# Side-chain swaps in a minibinder against a PIN domain-containing protein

The target is a PIN domain-containing protein from Actinomycetes.

Target sequence: MSDGIVLDHHALLALGRGHRVLSGFIVAAHEDPLYTVIVPALCLAEATRSRPGIATHLAQLPAVEVASIDRIVADTMGRIAASFFPEQGWPILHAAAVSMTTGWEVATLEAKEYHGLGAPLLPVTGA

Starting binder: MLKLKVDLNGEIFEYEDEEAKEKAKEIVEELKKLGVELDPSFDINVVNAVYVFMFYDKDGEDANLILEIEEEDEDN

This is the structural model for those sequences.
């Protein structure tokens, strides 16, 4: 069973506005040092286009980690992209790759963007 | 018993019962005055819930607010 959750850019934008489900993950990670909330760096970059300063907010939440693109994640992203390149591009692939390498679900308000990518998803509703 | 725990940038404040209700209303009104867009799923009257807000305060500084609203019951 996974001990964490992946938040994509859609989830990040909803989180800072009091989204009940997504907010629960932050508190769970704060209370359990073995539970991780992870944000793929490209999803953070995409969220920053809509909300400048969001990276500073995340830095003040000690239970949230930002995933870089290492060799394994990059290889996974490229293999997926060779078969299907999602409309929203690399941020979706980064979230999917992080999910596939950790085994953790991607929490997203736009589950359709991950159609056919093989990453486990936790669809959430919201704005 | 209604409990409200407010974590503002790491500083913890706790309120109970009527004080919790009044503080929650004050916080929501302050967020609205600051122009914070509230998610449609947010409802301050829902107990046993947690909400995270990321915003800029009145001085333009980054602020994180975590609200935990719980109702204790000895049957739990």
């Amino acid at each position: 069973m996974s001990d964490g959750i992946v938040l994509d850019h859609h989830a990040l934008l909803a989180l800072g506005r009091g989204h009940r489900v997504l907010s629960g993950f932050i508190v769970a990670a704060h209370e359990d040092p073995l539970y991780t909330v992870i944000v793929p760096a490209l999803c953070l970059a995409e969220a920053t286009r809509s909300r400048p300063g969001i990276a500073t907010h995340l830095a003040q939440l000690p239970a949230v980690e930002v995933a870089s693109i290492d060799r394994i994640v990059a290889d996974t992203m490229g293999r997926i992209a060779a078969s299907f390149f999602p409309e929203q591009g690399w941020p979706i692939l980064h979230a999917a790759a992080v999910s596939m390498t950790t085994g953790w679900e991607v929490a997203t308000l736009e589950a359709k963007e991950y159609h056919g990518l093989g990453a486990p998803l936790l669809p959430v509703t919201g704005a | 018993m209604l409990k409200l725990k407010v974590d503002l940038n790491g500083e913890i404040f706790e309120y109970e019962d009527e004080e919790a209700k009044e503080k929650a209303k004050e916080i929501v009104e302050e967020l609205k005055k600051l122009g914070v867009e509230l998610d449609p799923s947010f409802d301050i009257n829902v107990v046993n819930a947690v909400y995270v807000f990321m915003f800029y305060d009145k001085d333009g500084e980054d602020a994180n607010l975590i609200l935990e609203i719980e109702e204790e019951d000895e049957d739990n």

All structures and binding changes described here are computed predictions, not laboratory measurements.

## The binder's third and fourth strands

V52I is expected to leave binding about level with the template, the best design so far, which at this point is the starting binder. Both side chains, on the third strand, rest against target L15 and I26 and keep backbone hydrogen bonds to target G18 and S23. Isoleucine trades side-chain contact with target S23 for L61, apparently an even exchange, and valine stays.

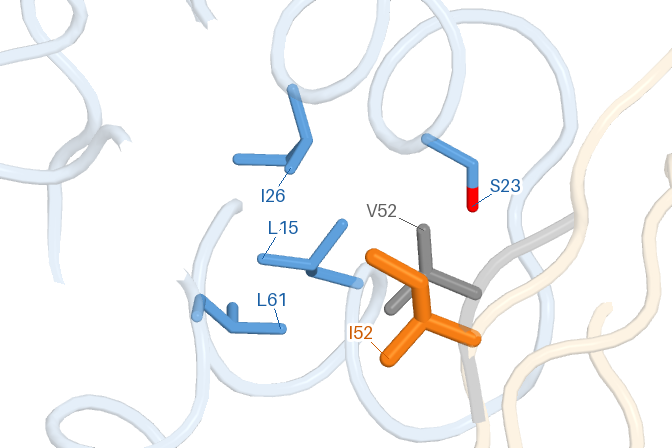
V52I near target L15, S23, I26 and L61, with the old side chain gray, the new one orange and target residues blue. In every panel, a dashed line is a polar contact in that particular model; only those that persist from model to model count as bonds in the text.

M54K, on the same strand, is predicted to diminish binding and is set aside. Methionine lies against target L15, G16 and H57. The lysine mutant cannot be placed reliably, so its contacts are unknown, though a charge may be unwelcome in this partly nonpolar spot.

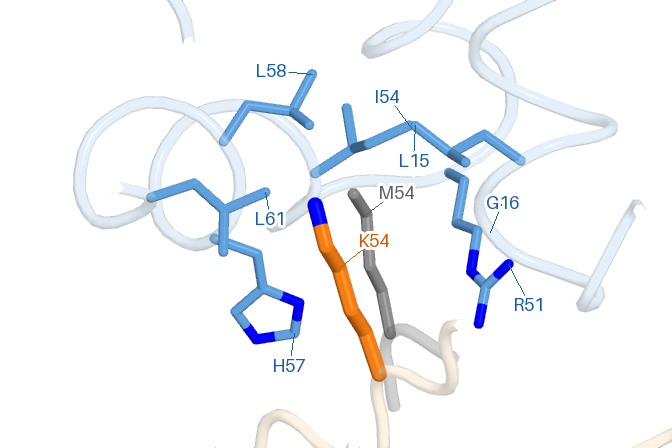
M54K near target L15, G16, R51 and H57.

E68M makes no appreciable predicted difference and is not kept. The swap removes a fourth-strand negative charge close to target E31, but methionine only grazes target V27. That potential repulsion seems to cost little.

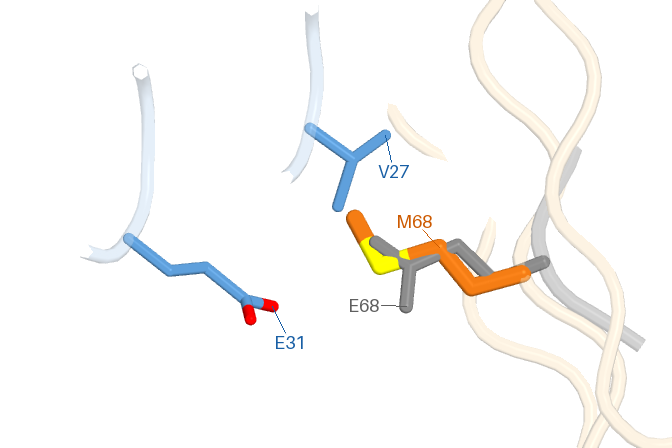
E68M near target V27 and E31.

## The binder loop and the target helix around H57

F42V is expected to help, and this mutant becomes the template. In the binder's loop, phenylalanine only brushes target G18, whereas valine settles against it. The smaller side chain may fit more easily beside the target's backbone.

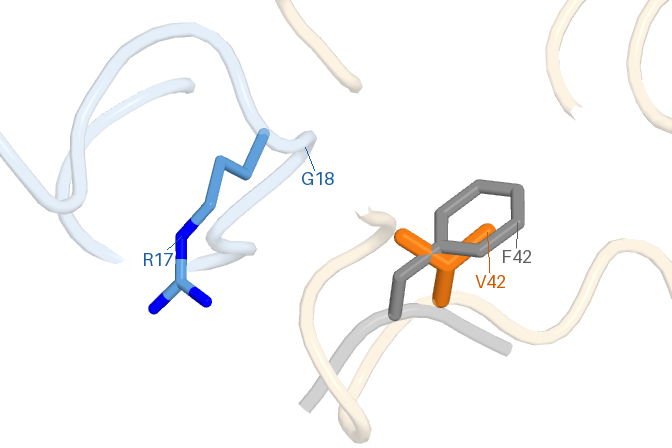
F42V near target R17 and G18.

On the fourth strand, D62Y is predicted to boost binding and joins V42 in the template. Both residues contact target T56 and H57, but an aromatic ring probably covers this helical surface better than a short carboxylate. Elsewhere, binder N64 gains contact with target L61, while binder V52 loses target L15 and binder Y56 loses its hydrogen bond to the backbone of target P52.

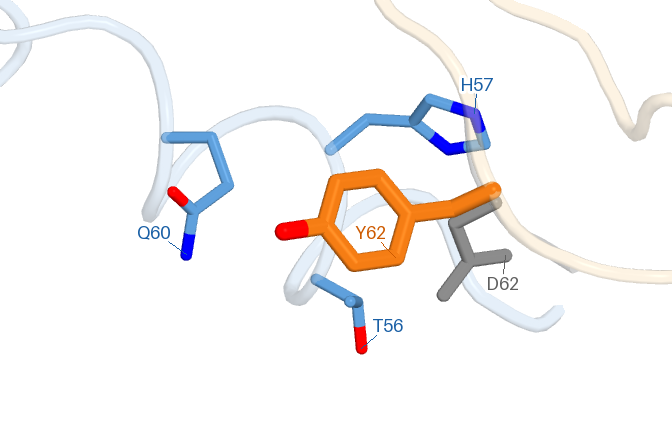
D62Y near target T56, H57 and Q60.

## Along the target's G16–S23 stretch

F53Y is expected to hurt severely, so phenylalanine stays on the third strand. Either ring sits against target R17 and G18, and the contacts do not explain the drop. There may be no good place for the added hydroxyl.

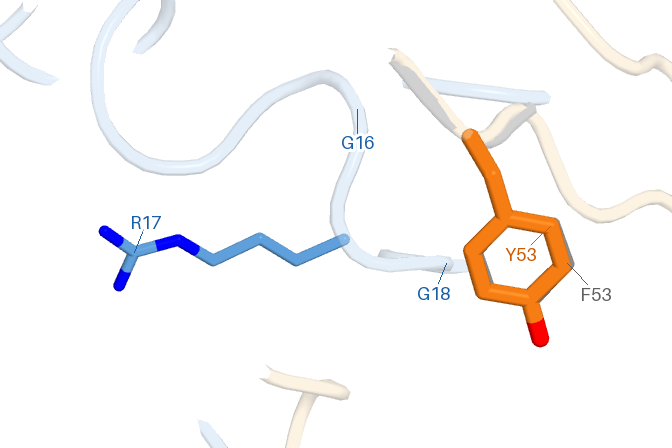
F53Y near target G16, R17 and G18.

With A49I, predicted binding is essentially unchanged, and alanine remains. Both third-strand residues touch target R20, and the mutant restores the bond from binder Y56 to target P52. The extra bulk appears tolerated without being useful.

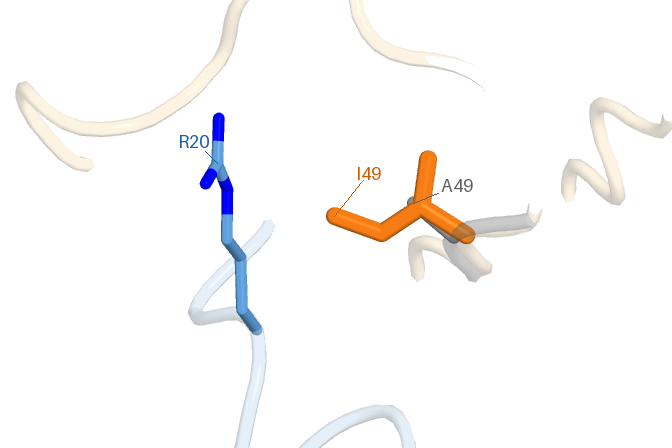
A49I near target R20.

The loop swap S41D is also expected to be neutral and is not adopted. Aspartate keeps the hydrogen bond from its own backbone to target R20 but loses serine's side-chain bond to that residue's backbone. No salt bridge to the arginine forms, although binder Y56 again bonds to target P52.

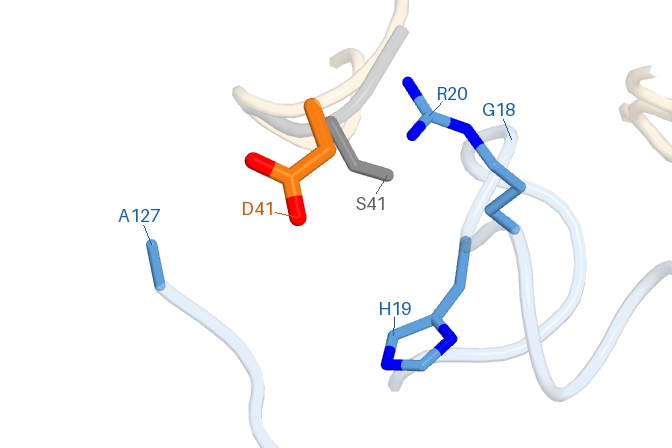
S41D near target G18, H19 and R20.

## The third strand and its target contacts

F55M is predicted to diminish binding and is dropped. Phenylalanine makes only glancing contact with target H57, while the mutant bonds to it through the backbone and gains contacts elsewhere. These gains do not explain the outcome; perhaps the ring supports the binder's own fold.

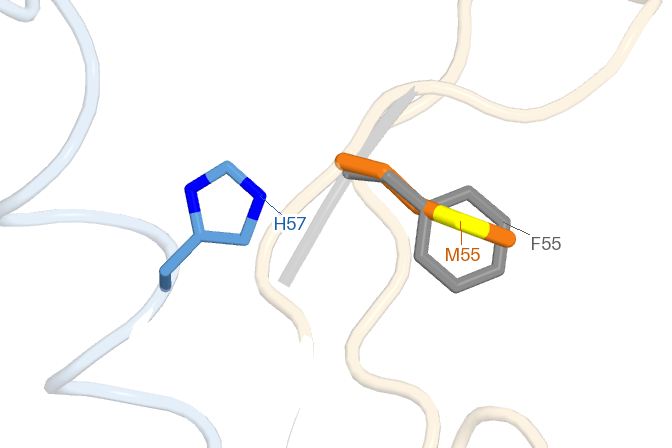
F55M near target H57.

V52Q is expected to hurt, leaving the template unchanged. The backbone bonds to target G18 and S23 survive, but glutamine touches target L15 and loses I26. Since valine and isoleucine both reach target I26, the site probably prefers a branched, nonpolar side chain.

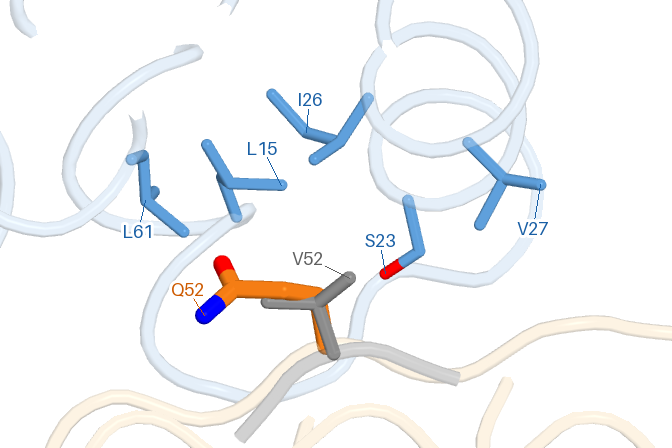
V52Q near target L15, S23 and I26.

F53K is predicted to diminish binding sharply and is discarded. Its modelled placement is too uncertain to show what replaces the ring's contacts with target R17 and G18. Together with the tyrosine mutant, it suggests that this position needs a nonpolar ring.

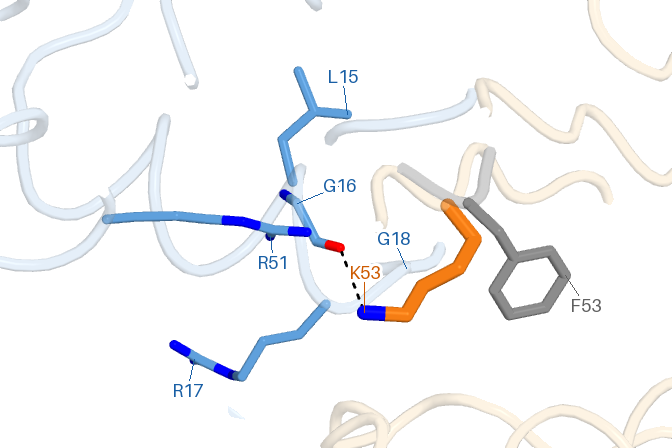
F53K near target G16, R17 and G18.

M54S is expected to hurt badly, and methionine is retained. Serine keeps the backbone bond to target G16 and hydrogen-bonds to target H57, but loses the template's packing against target L15, G16 and L61. A salt bridge between binder E37 and target R17 also disappears, as does the bond from binder N64 to the backbone of target H57. Serine is probably too short and polar to fill the site.

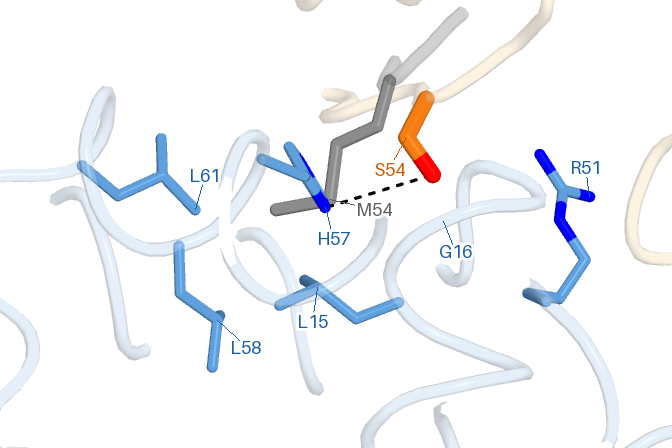
M54S near target L15, G16, H57 and L61.

## Around target H57

Y62K is predicted to diminish binding, so tyrosine stays. Lysine still meets target T56 and H57 and also reaches Q60, while binder N64 loses contact with target L61. Tyrosine outperforms both charged residues here, suggesting that a broad, uncharged surface suits this helix.

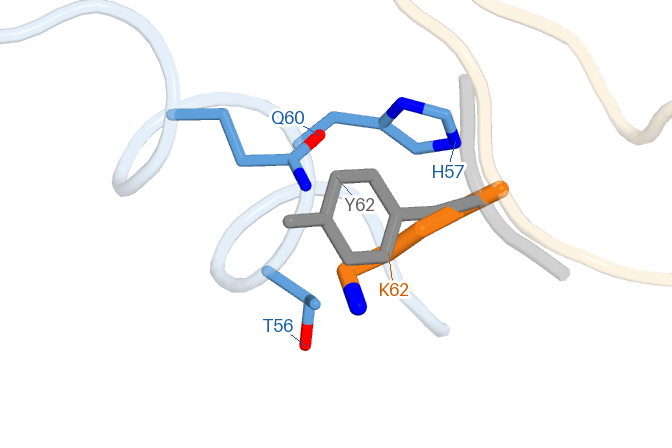
Y62K near target T56, H57 and Q60.

Nearby on the fourth strand, N64D is expected to hurt and is not carried forward. Both residues touch target L61, but asparagine bonds to the backbone of target H57, whereas aspartate bonds to its side chain. The likely cost is the loss of the amide, which can donate a hydrogen bond to a backbone carbonyl.

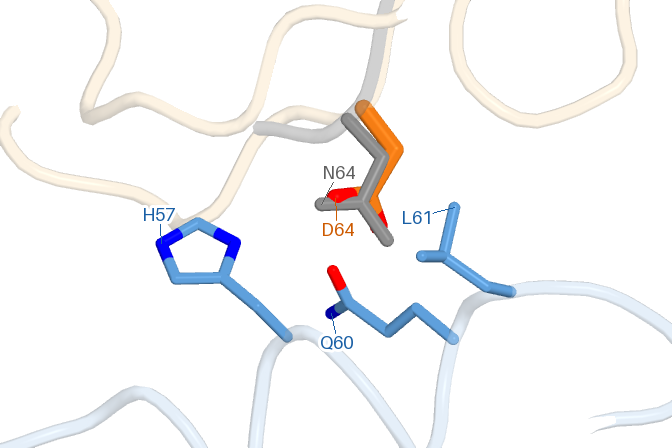
N64D near target H57, Q60 and L61.

M54Q is predicted to diminish binding and is also dropped. Glutamine keeps contact with target G16 and H57 and adds a hydrogen bond to target R51, yet loses target L15 and L61. Across the lysine, serine and glutamine mutants, polar groups seem unable to replace methionine's nonpolar packing.

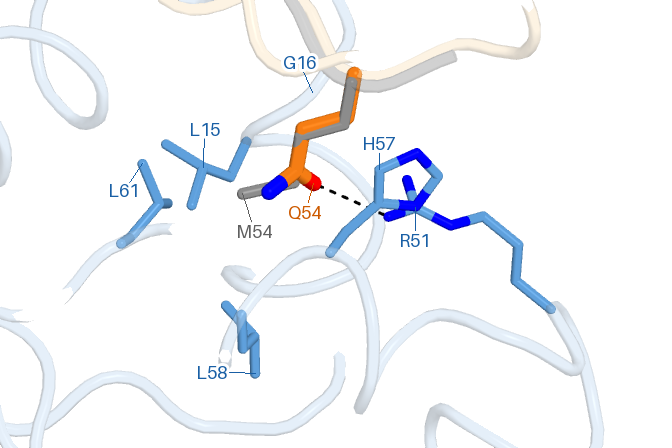
M54Q near target L15, G16, R51 and L61.

## The target's R17–V27 surface

V50S is expected to help and enters the template. On the third strand, valine contacts target S23 and V27, while serine touches only V27 and shows no new hydrogen bond to the target. Relief of crowding is possible, but the contacts leave the gain unexplained.

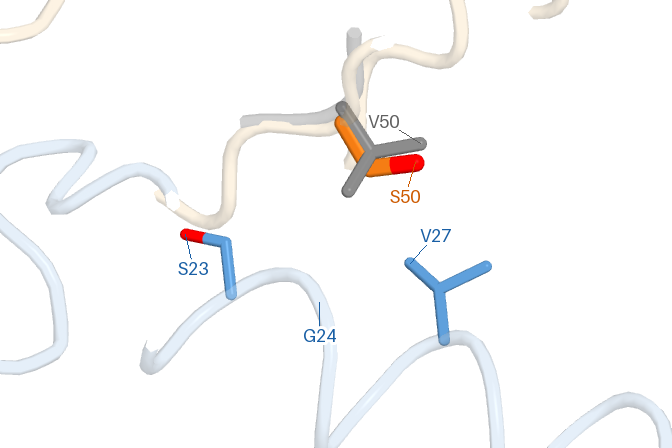
V50S near target S23, G24 and V27.

In the binder's loop, D39Q is predicted to diminish binding, so aspartate stays. Glutamine preserves the backbone bond to target R17 and the contacts with target R17 and H19, and adds target G18. The loss may reflect removing a negative charge near the arginine, although aspartate shows no salt bridge to it.

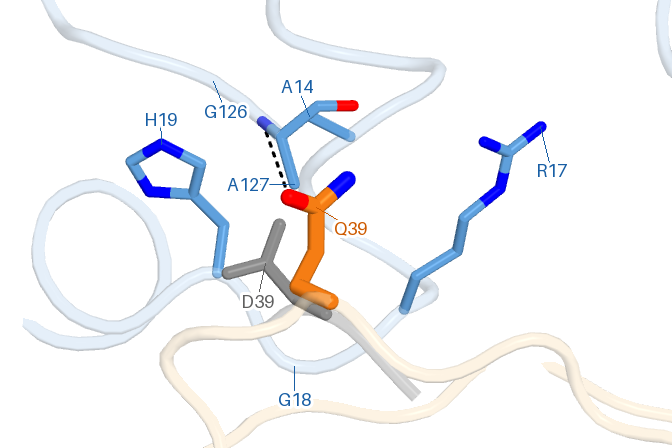
D39Q near target R17, G18 and H19.

## The complete interface

The best design overall carries F42V, D62Y and V50S. It is predicted to bind far better than the starting binder, and its interface is modelled with confidence.

Final binder: MLKLKVDLNGEIFEYEDEEAKEKAKEIVEELKKLGVELDPSVDINVVNASYVFMFYDKDGEYANLILEIEEEDEDN

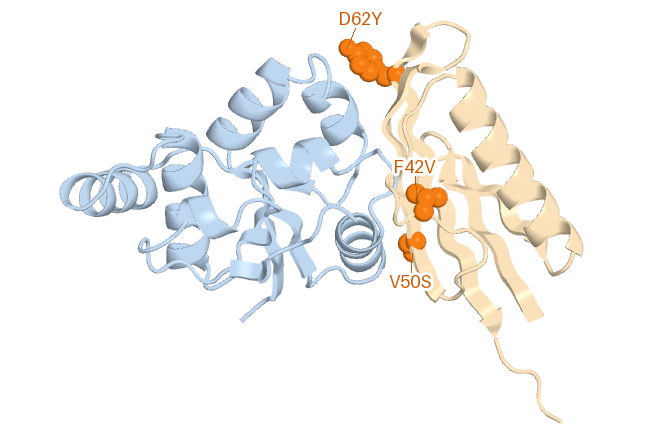
The whole final complex, with the target pale blue, the binder pale orange and the side chains changed by F42V, V50S and D62Y as orange spheres.

The predictions favor a binder strand paired with the target's loop, with backbone hydrogen bonds from binder positions 52 and 54 to target G18 and G16. Along that strand, they favor valine or isoleucine at 52 against target I26, phenylalanine at 53 over target R17 and G18, and methionine at 54 between target L15 and H57. Phenylalanine is preferred to methionine at 55, and serine to valine at 50.

On the neighboring binder strand, the preferred residues are tyrosine at 62, covering target T56 and H57, and asparagine at 64, bonding to the backbone of target H57. In the binder's loop, they are aspartate at 39 and a compact valine at 42. Binder positions 41, 49 and 68 tolerate the swaps tried without predicted gain.

The predictions disfavor polar or charged replacements at binder positions 52 to 54, even an added hydroxyl at 53, and a charge at 62 or an acid at 64. An extra hydrogen bond is not expected to repay lost nonpolar packing at 54.